Designing a minibinder against a universal stress protein

The target was a universal stress protein from Betaproteobacteria.

Target sequence: MTTSNDIQVGRKLLRILVPINANEDSRWGIQYALRRHREGAQVEVILLNVGEPITQWEVLRFRTEREIAQFQADSAQAFIDEATGLLAAANIPCRGLFRQGELVFSILDTAEEADCDEIAMPLPNMGLSSIFSRDIVAAVGRQQRDVPVVAVNCDGIADGVDVN

Starting binder: QSQYERAIRALAERYRRAGKNPANENPETIRAKLAEARAVLAQFRAARRELRAEPDSGSPEARELERRIGVHVDGLHTLRELLQILLLPN

All structures and outcomes here are computed predictions, and none was confirmed by experiment.

The first variant changed binder Glu66 to Pro and Gln84 to Ile, both in helix 3. Glu66 had touched target Pro124 and hydrogen-bonded to Asn125, while Gln84 lay against target Phe71. The pair was predicted to weaken binding greatly and was dropped. No reliable placement emerged. Proline may have disrupted the helix, though neither change was tried alone.

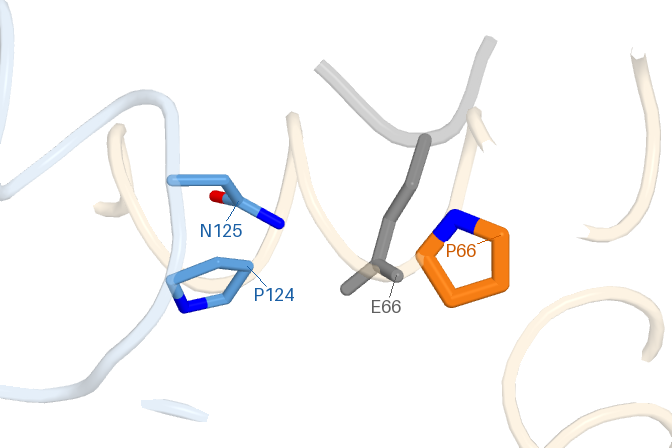
Glu66 to Pro on the earlier pose near target Pro124 and Asn125, with the old side chain gray, the new one orange and target residues blue. Throughout, dashed lines are the polar contacts of just the one model drawn; the text goes by what most predictions agree on, which may be fewer bonds.

Binder Leu82 to Ala shortened a helix 3 side chain resting against target Ile54, Gln56 and Val59. It came out ahead in the prediction and became the working design. Ala82 only grazed Gln56 and Val59, but the binder repositioned: its Arg45 left target Glu24, while Gln3 and Tyr4 of helix 1 hydrogen-bonded to the target's Glu24 backbone and Asn23, respectively. Removing the leucine may have allowed this better seating.

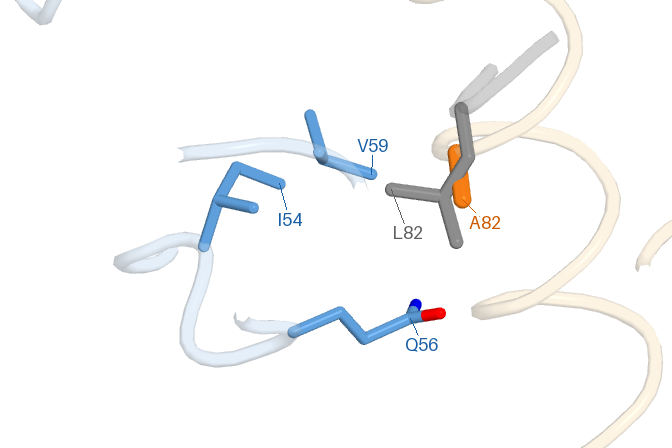
Leu82 to Ala, with target Ile54, Gln56 and Val59.

Next came binder Glu81 to Asp in helix 3, where the glutamate touched target Ile54 and hydrogen-bonded to Gln72. The variant was far inferior by the score. Asp81 held no lasting contact, and the displaced binder lost salt bridges to target Glu24 and Glu58. Aspartate keeps the charge but was probably too short to reach Gln72.

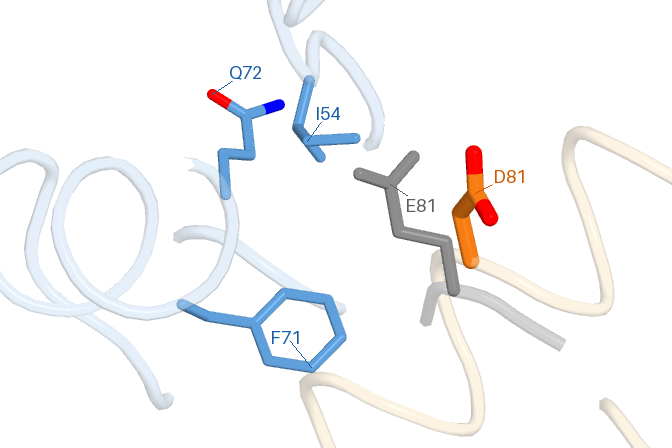
Glu81 to Asp, with target Ile54, Phe71 and Gln72.

Binder His77 to Ser and Arg80 to Ala were combined in helix 3. His77 had leaned on target Asn21, and Arg80 had hydrogen-bonded to the backbone of target Ala22. Together they were predicted to be strongly deleterious, and the binder's position became uncertain. The smaller side chains may have left this target loop unsupported.

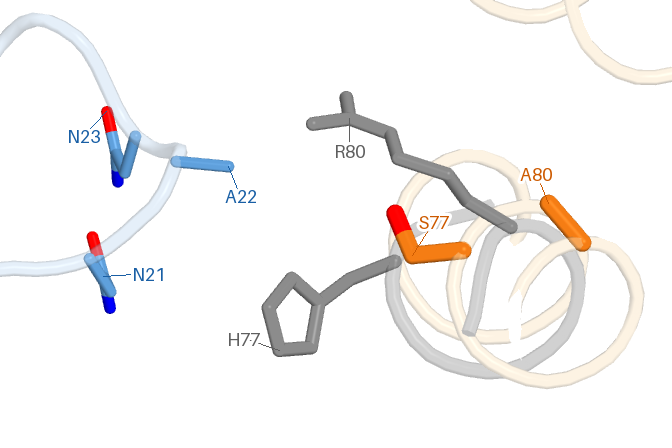
His77 to Ser and Arg80 to Ala, with target Asn21, Ala22 and Asn23.

Binder Asp74 to Glu lengthened a helix 3 residue that only brushed target Ile131. It came out far behind in the prediction. Glu74 gained a hydrogen bond to target Asn23, but the binder moved, its Gln3 and Tyr4 let go, and its Arg45 returned to target Glu24. The new bond apparently did not repay the lost helix 1 contacts.

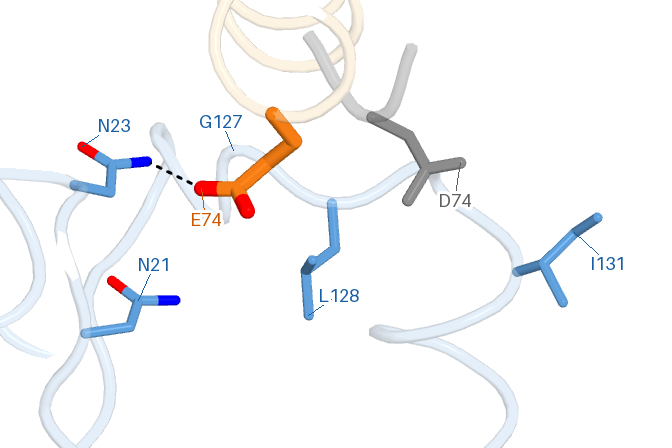
Asp74 to Glu, with target Asn21, Asn23 and Ile131 among the residues drawn.

Another helix 3 variant joined binder Thr78 to Lys with Ala82 to Gln. Both old residues had skimmed target Gln56, and Ala82 also Val59. The pair was predicted to strengthen binding and became the working design. Gln82 fitted against Gln56 and Val59 and hydrogen-bonded to Gln56, while Lys78 just reached target Glu52. Binder Lys33 lost its hold on target Gln56 and Glu58. Glutamine's amide plausibly suited this partly polar patch, but the credit could not be divided.

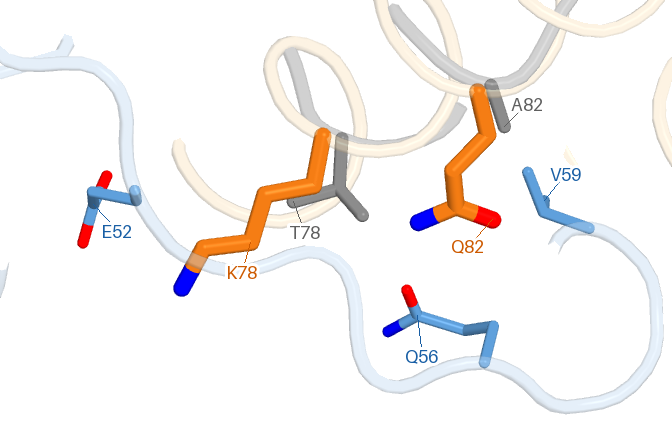
Ala82 to Gln and Thr78 to Lys, with target Glu52, Gln56 and Val59.

Binder Gln84 to Phe put an aromatic ring in helix 3, where glutamine had met target Phe71. A large weakening of binding was predicted. Phe84 still touched Phe71, and the binder added contacts with target Glu58 and Met126, so the contacts did not explain the result.

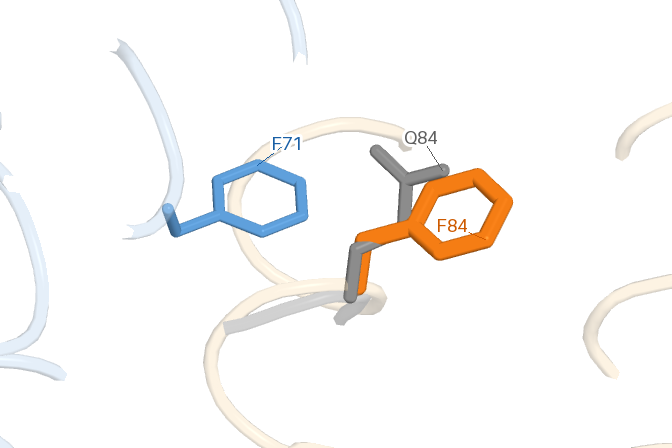
Gln84 to Phe, with target Phe71.

Binder Asn26 to Ser, in a loop, was paired with Val73 to Ile in helix 3. The old residues had touched target Phe62 and Ser130, respectively. By the score, the variant was much inferior. Ser26 had no stable partner, Ile73 merely grazed target Asn23, and binder Arg45 and Arg48 replaced Gln3 and Arg6 at target Glu24. Either change could have unseated the binder.

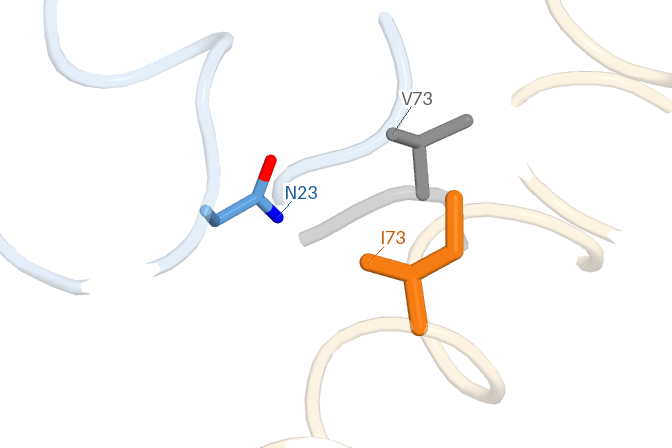
Val73 to Ile near target Asn23, with the old binder laid onto the new pose.

Binder Asn24 to Ala altered a loop residue with no persistent target contact. It was predicted to be about neutral and was not kept. Alanine found no partner either, consistent with a position outside the interface.

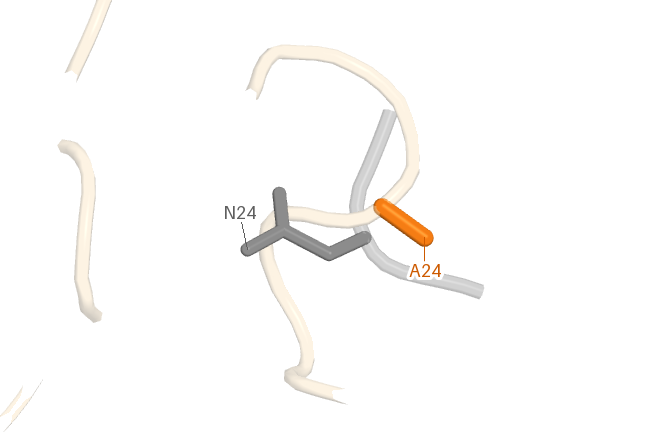
Asn24 to Ala, with no target residue close enough to draw.

Binder Gly70 to Asp and Gln82 to Ala followed, both in helix 3. Gly70 had no regular partner, whereas Gln82 had hydrogen-bonded to target Gln56 and touched Val59. The pair fell far behind in the prediction. Asp70 met target Pro124 but sat near the negative Asp25, Ala82 lost the hydrogen bond, and helix 1 slipped from target Glu24. Charge repulsion and the missing bond may both have contributed.

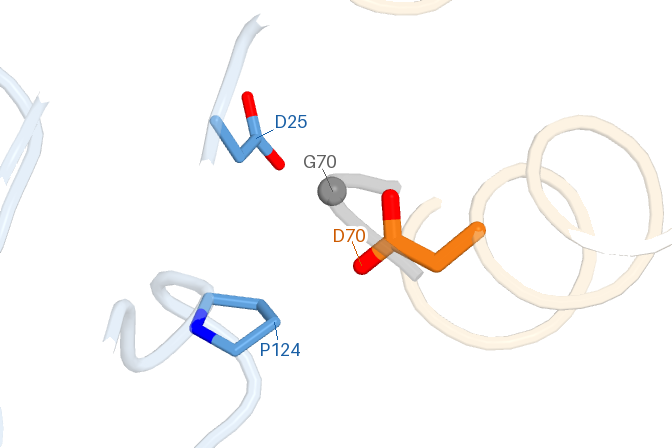
Gly70 to Asp near target Asp25 and Pro124, with the old binder laid onto the new pose.

Binder Glu66 to Asp shortened a helix 3 residue that by then formed a salt bridge with target Arg134. The change was predicted to be highly deleterious. Asp66 lay against target Leu128 instead, and the binder shifted, releasing helix 1 from target Glu24. The salt bridge probably needed glutamate's reach.

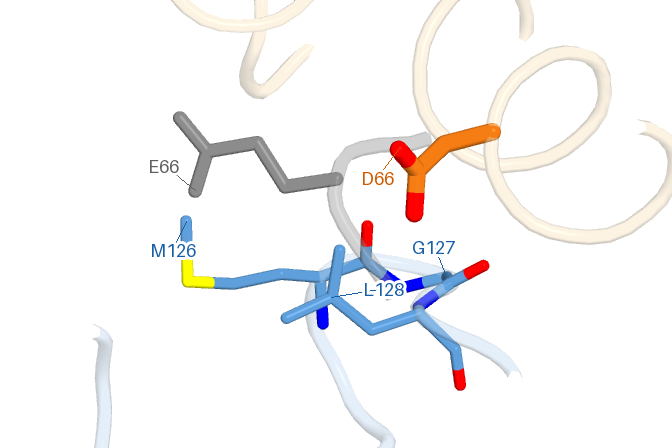
Glu66 to Asp near target Met126, Gly127 and Leu128, with the old binder laid onto the new pose.

Binder Gln3 to Met in helix 1 accompanied Leu88 to Val in the terminal loop. Gln3 had touched target Asn23 and Glu24, hydrogen-bonding to the latter's backbone. Leu88 had rested on target Phe71 and bonded through its backbone to target Arg63. The variant was predicted to weaken binding sharply, and no dependable pose was found. Methionine lacks glutamine's amide and valine is shorter than leucine, so either site could have suffered.

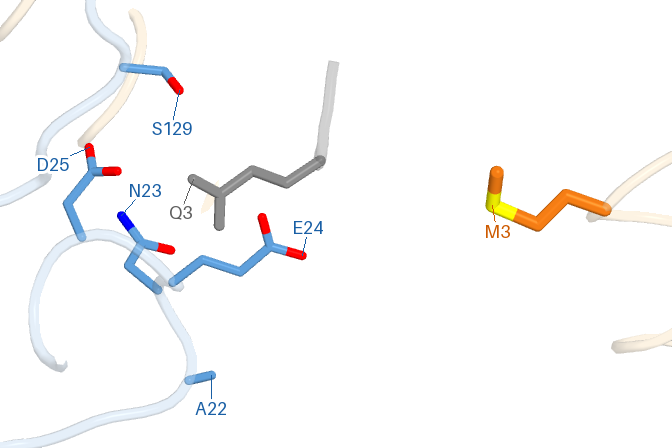
Gln3 to Met on the earlier pose, with target Asn23, Glu24 and their neighbors.

In helix 3, binder Arg67 to Ile was combined with Arg80 to His. Arg67 had brushed target Asp135, and Arg80 had lain against target Ala22. The result was inferior by the score. Ile67 made only glancing contact with target Ile131, His80 had no steady partner, and binder His77 moved from target Asn21 to Asn23. Losing arginine's length or charge at either site may have mattered.

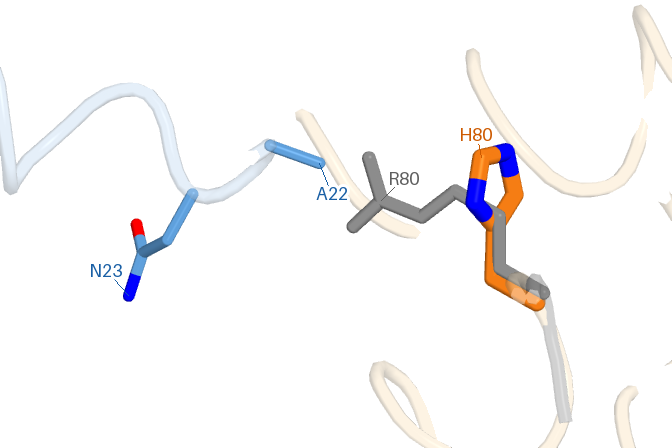
Arg80 to His, with target Ala22 and Asn23.

Binder Val73 to Ile was then tried with Gln82 to Leu, both in helix 3. Val73 had touched target Ser130, and Gln82 had hydrogen-bonded to target Gln56. The variant came out behind in the prediction. Leu82 still met Gln56 and Val59 but could not make that bond, Ile73 again skimmed target Asn23, and helix 1 left target Glu24. Both variants containing Ile73 shifted this way, hinting that it fitted poorly, though it was never isolated.

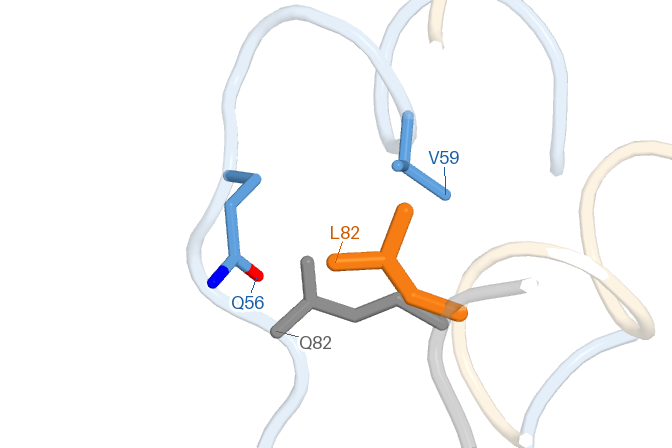
Gln82 to Leu, with target Gln56 and Val59.

Helix 2 of the binder received Phe44 to Met and Leu51 to Ile. Phe44 had no consistent target contact, while Leu51 rested against target Met126. The pair was predicted to be deleterious. Neither new residue held the target, and binder Arg45 and Arg48 again displaced helix 1 at target Glu24. The lost Met126 contact or altered packing within the binder could have been responsible.

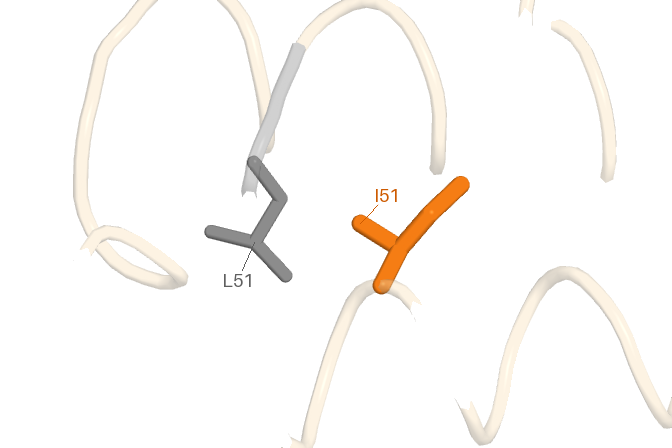
Leu51 to Ile, with the old binder laid onto the new pose and no target residue close enough to draw.

Binder Gly75 to Lys added a side chain in helix 3 where there had been no stable target contact. It was predicted to weaken binding. Lys75 found no partner, but the binder moved and its Ile85 lost target Val59. The effect was presumably indirect.

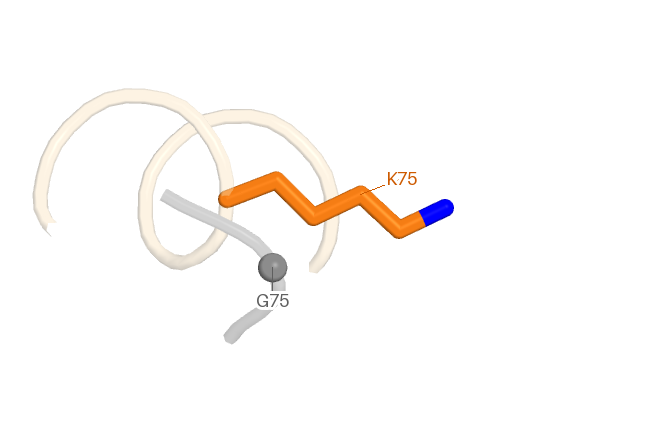
Gly75 to Lys, with the old binder laid onto the new pose and no target residue close enough to draw.

The best design overall differed from the start by Thr78 to Lys and Leu82 to Gln. It was far superior to the start by the score, with a confidently predicted interface.

Final binder: QSQYERAIRALAERYRRAGKNPANENPETIRAKLAEARAVLAQFRAARRELRAEPDSGSPEARELERRIGVHVDGLHKLREQLQILLLPN

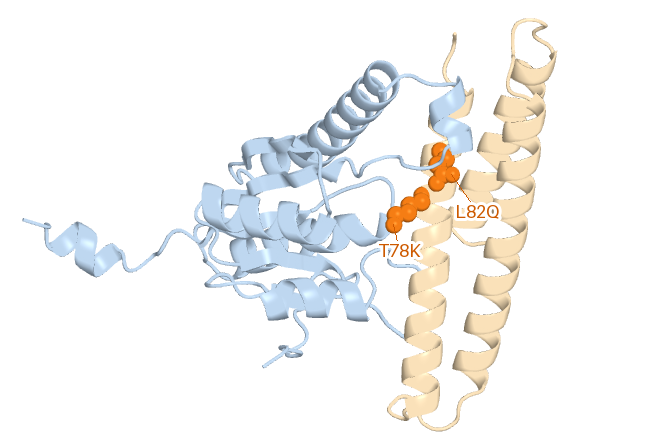
The final complex, with the target pale blue, the binder pale orange and the side chains that differ from the start as orange spheres.

The predictions favored an interface carried by binder helix 3 and its tail. Ile85, Leu86 and Leu88 supplied nonpolar side chains to the patch formed by target Ile54, Val59, Phe62, Ile68 and Phe71, and their backbones bonded to target Arg63, although their individual roles were not isolated. Nearby, long polar side chains were favored on the binder: Glu81 for target Gln72, Gln84 beside target Phe71, and Gln82, introduced with Lys78, for target Gln56. Farther along, binder Glu66 reached target Arg134, and binder His77 and Arg80 supported target Asn21 and Ala22. The preferred pose also set binder Gln3, Tyr4 and Arg6 against target Asn23 and Glu24, offering hydrogen bonds and a positive charge.

The predictions disfavored shortening binder Glu66 or Glu81, lengthening Asp74, and placing phenylalanine at 84 or lysine at 75. Proline at 66, isoleucine at 73 and an acid near target Asp25 were suspect, but appeared only alongside other changes. Variants that pulled helix 1 off the target consistently came out behind, even when they gained contacts elsewhere.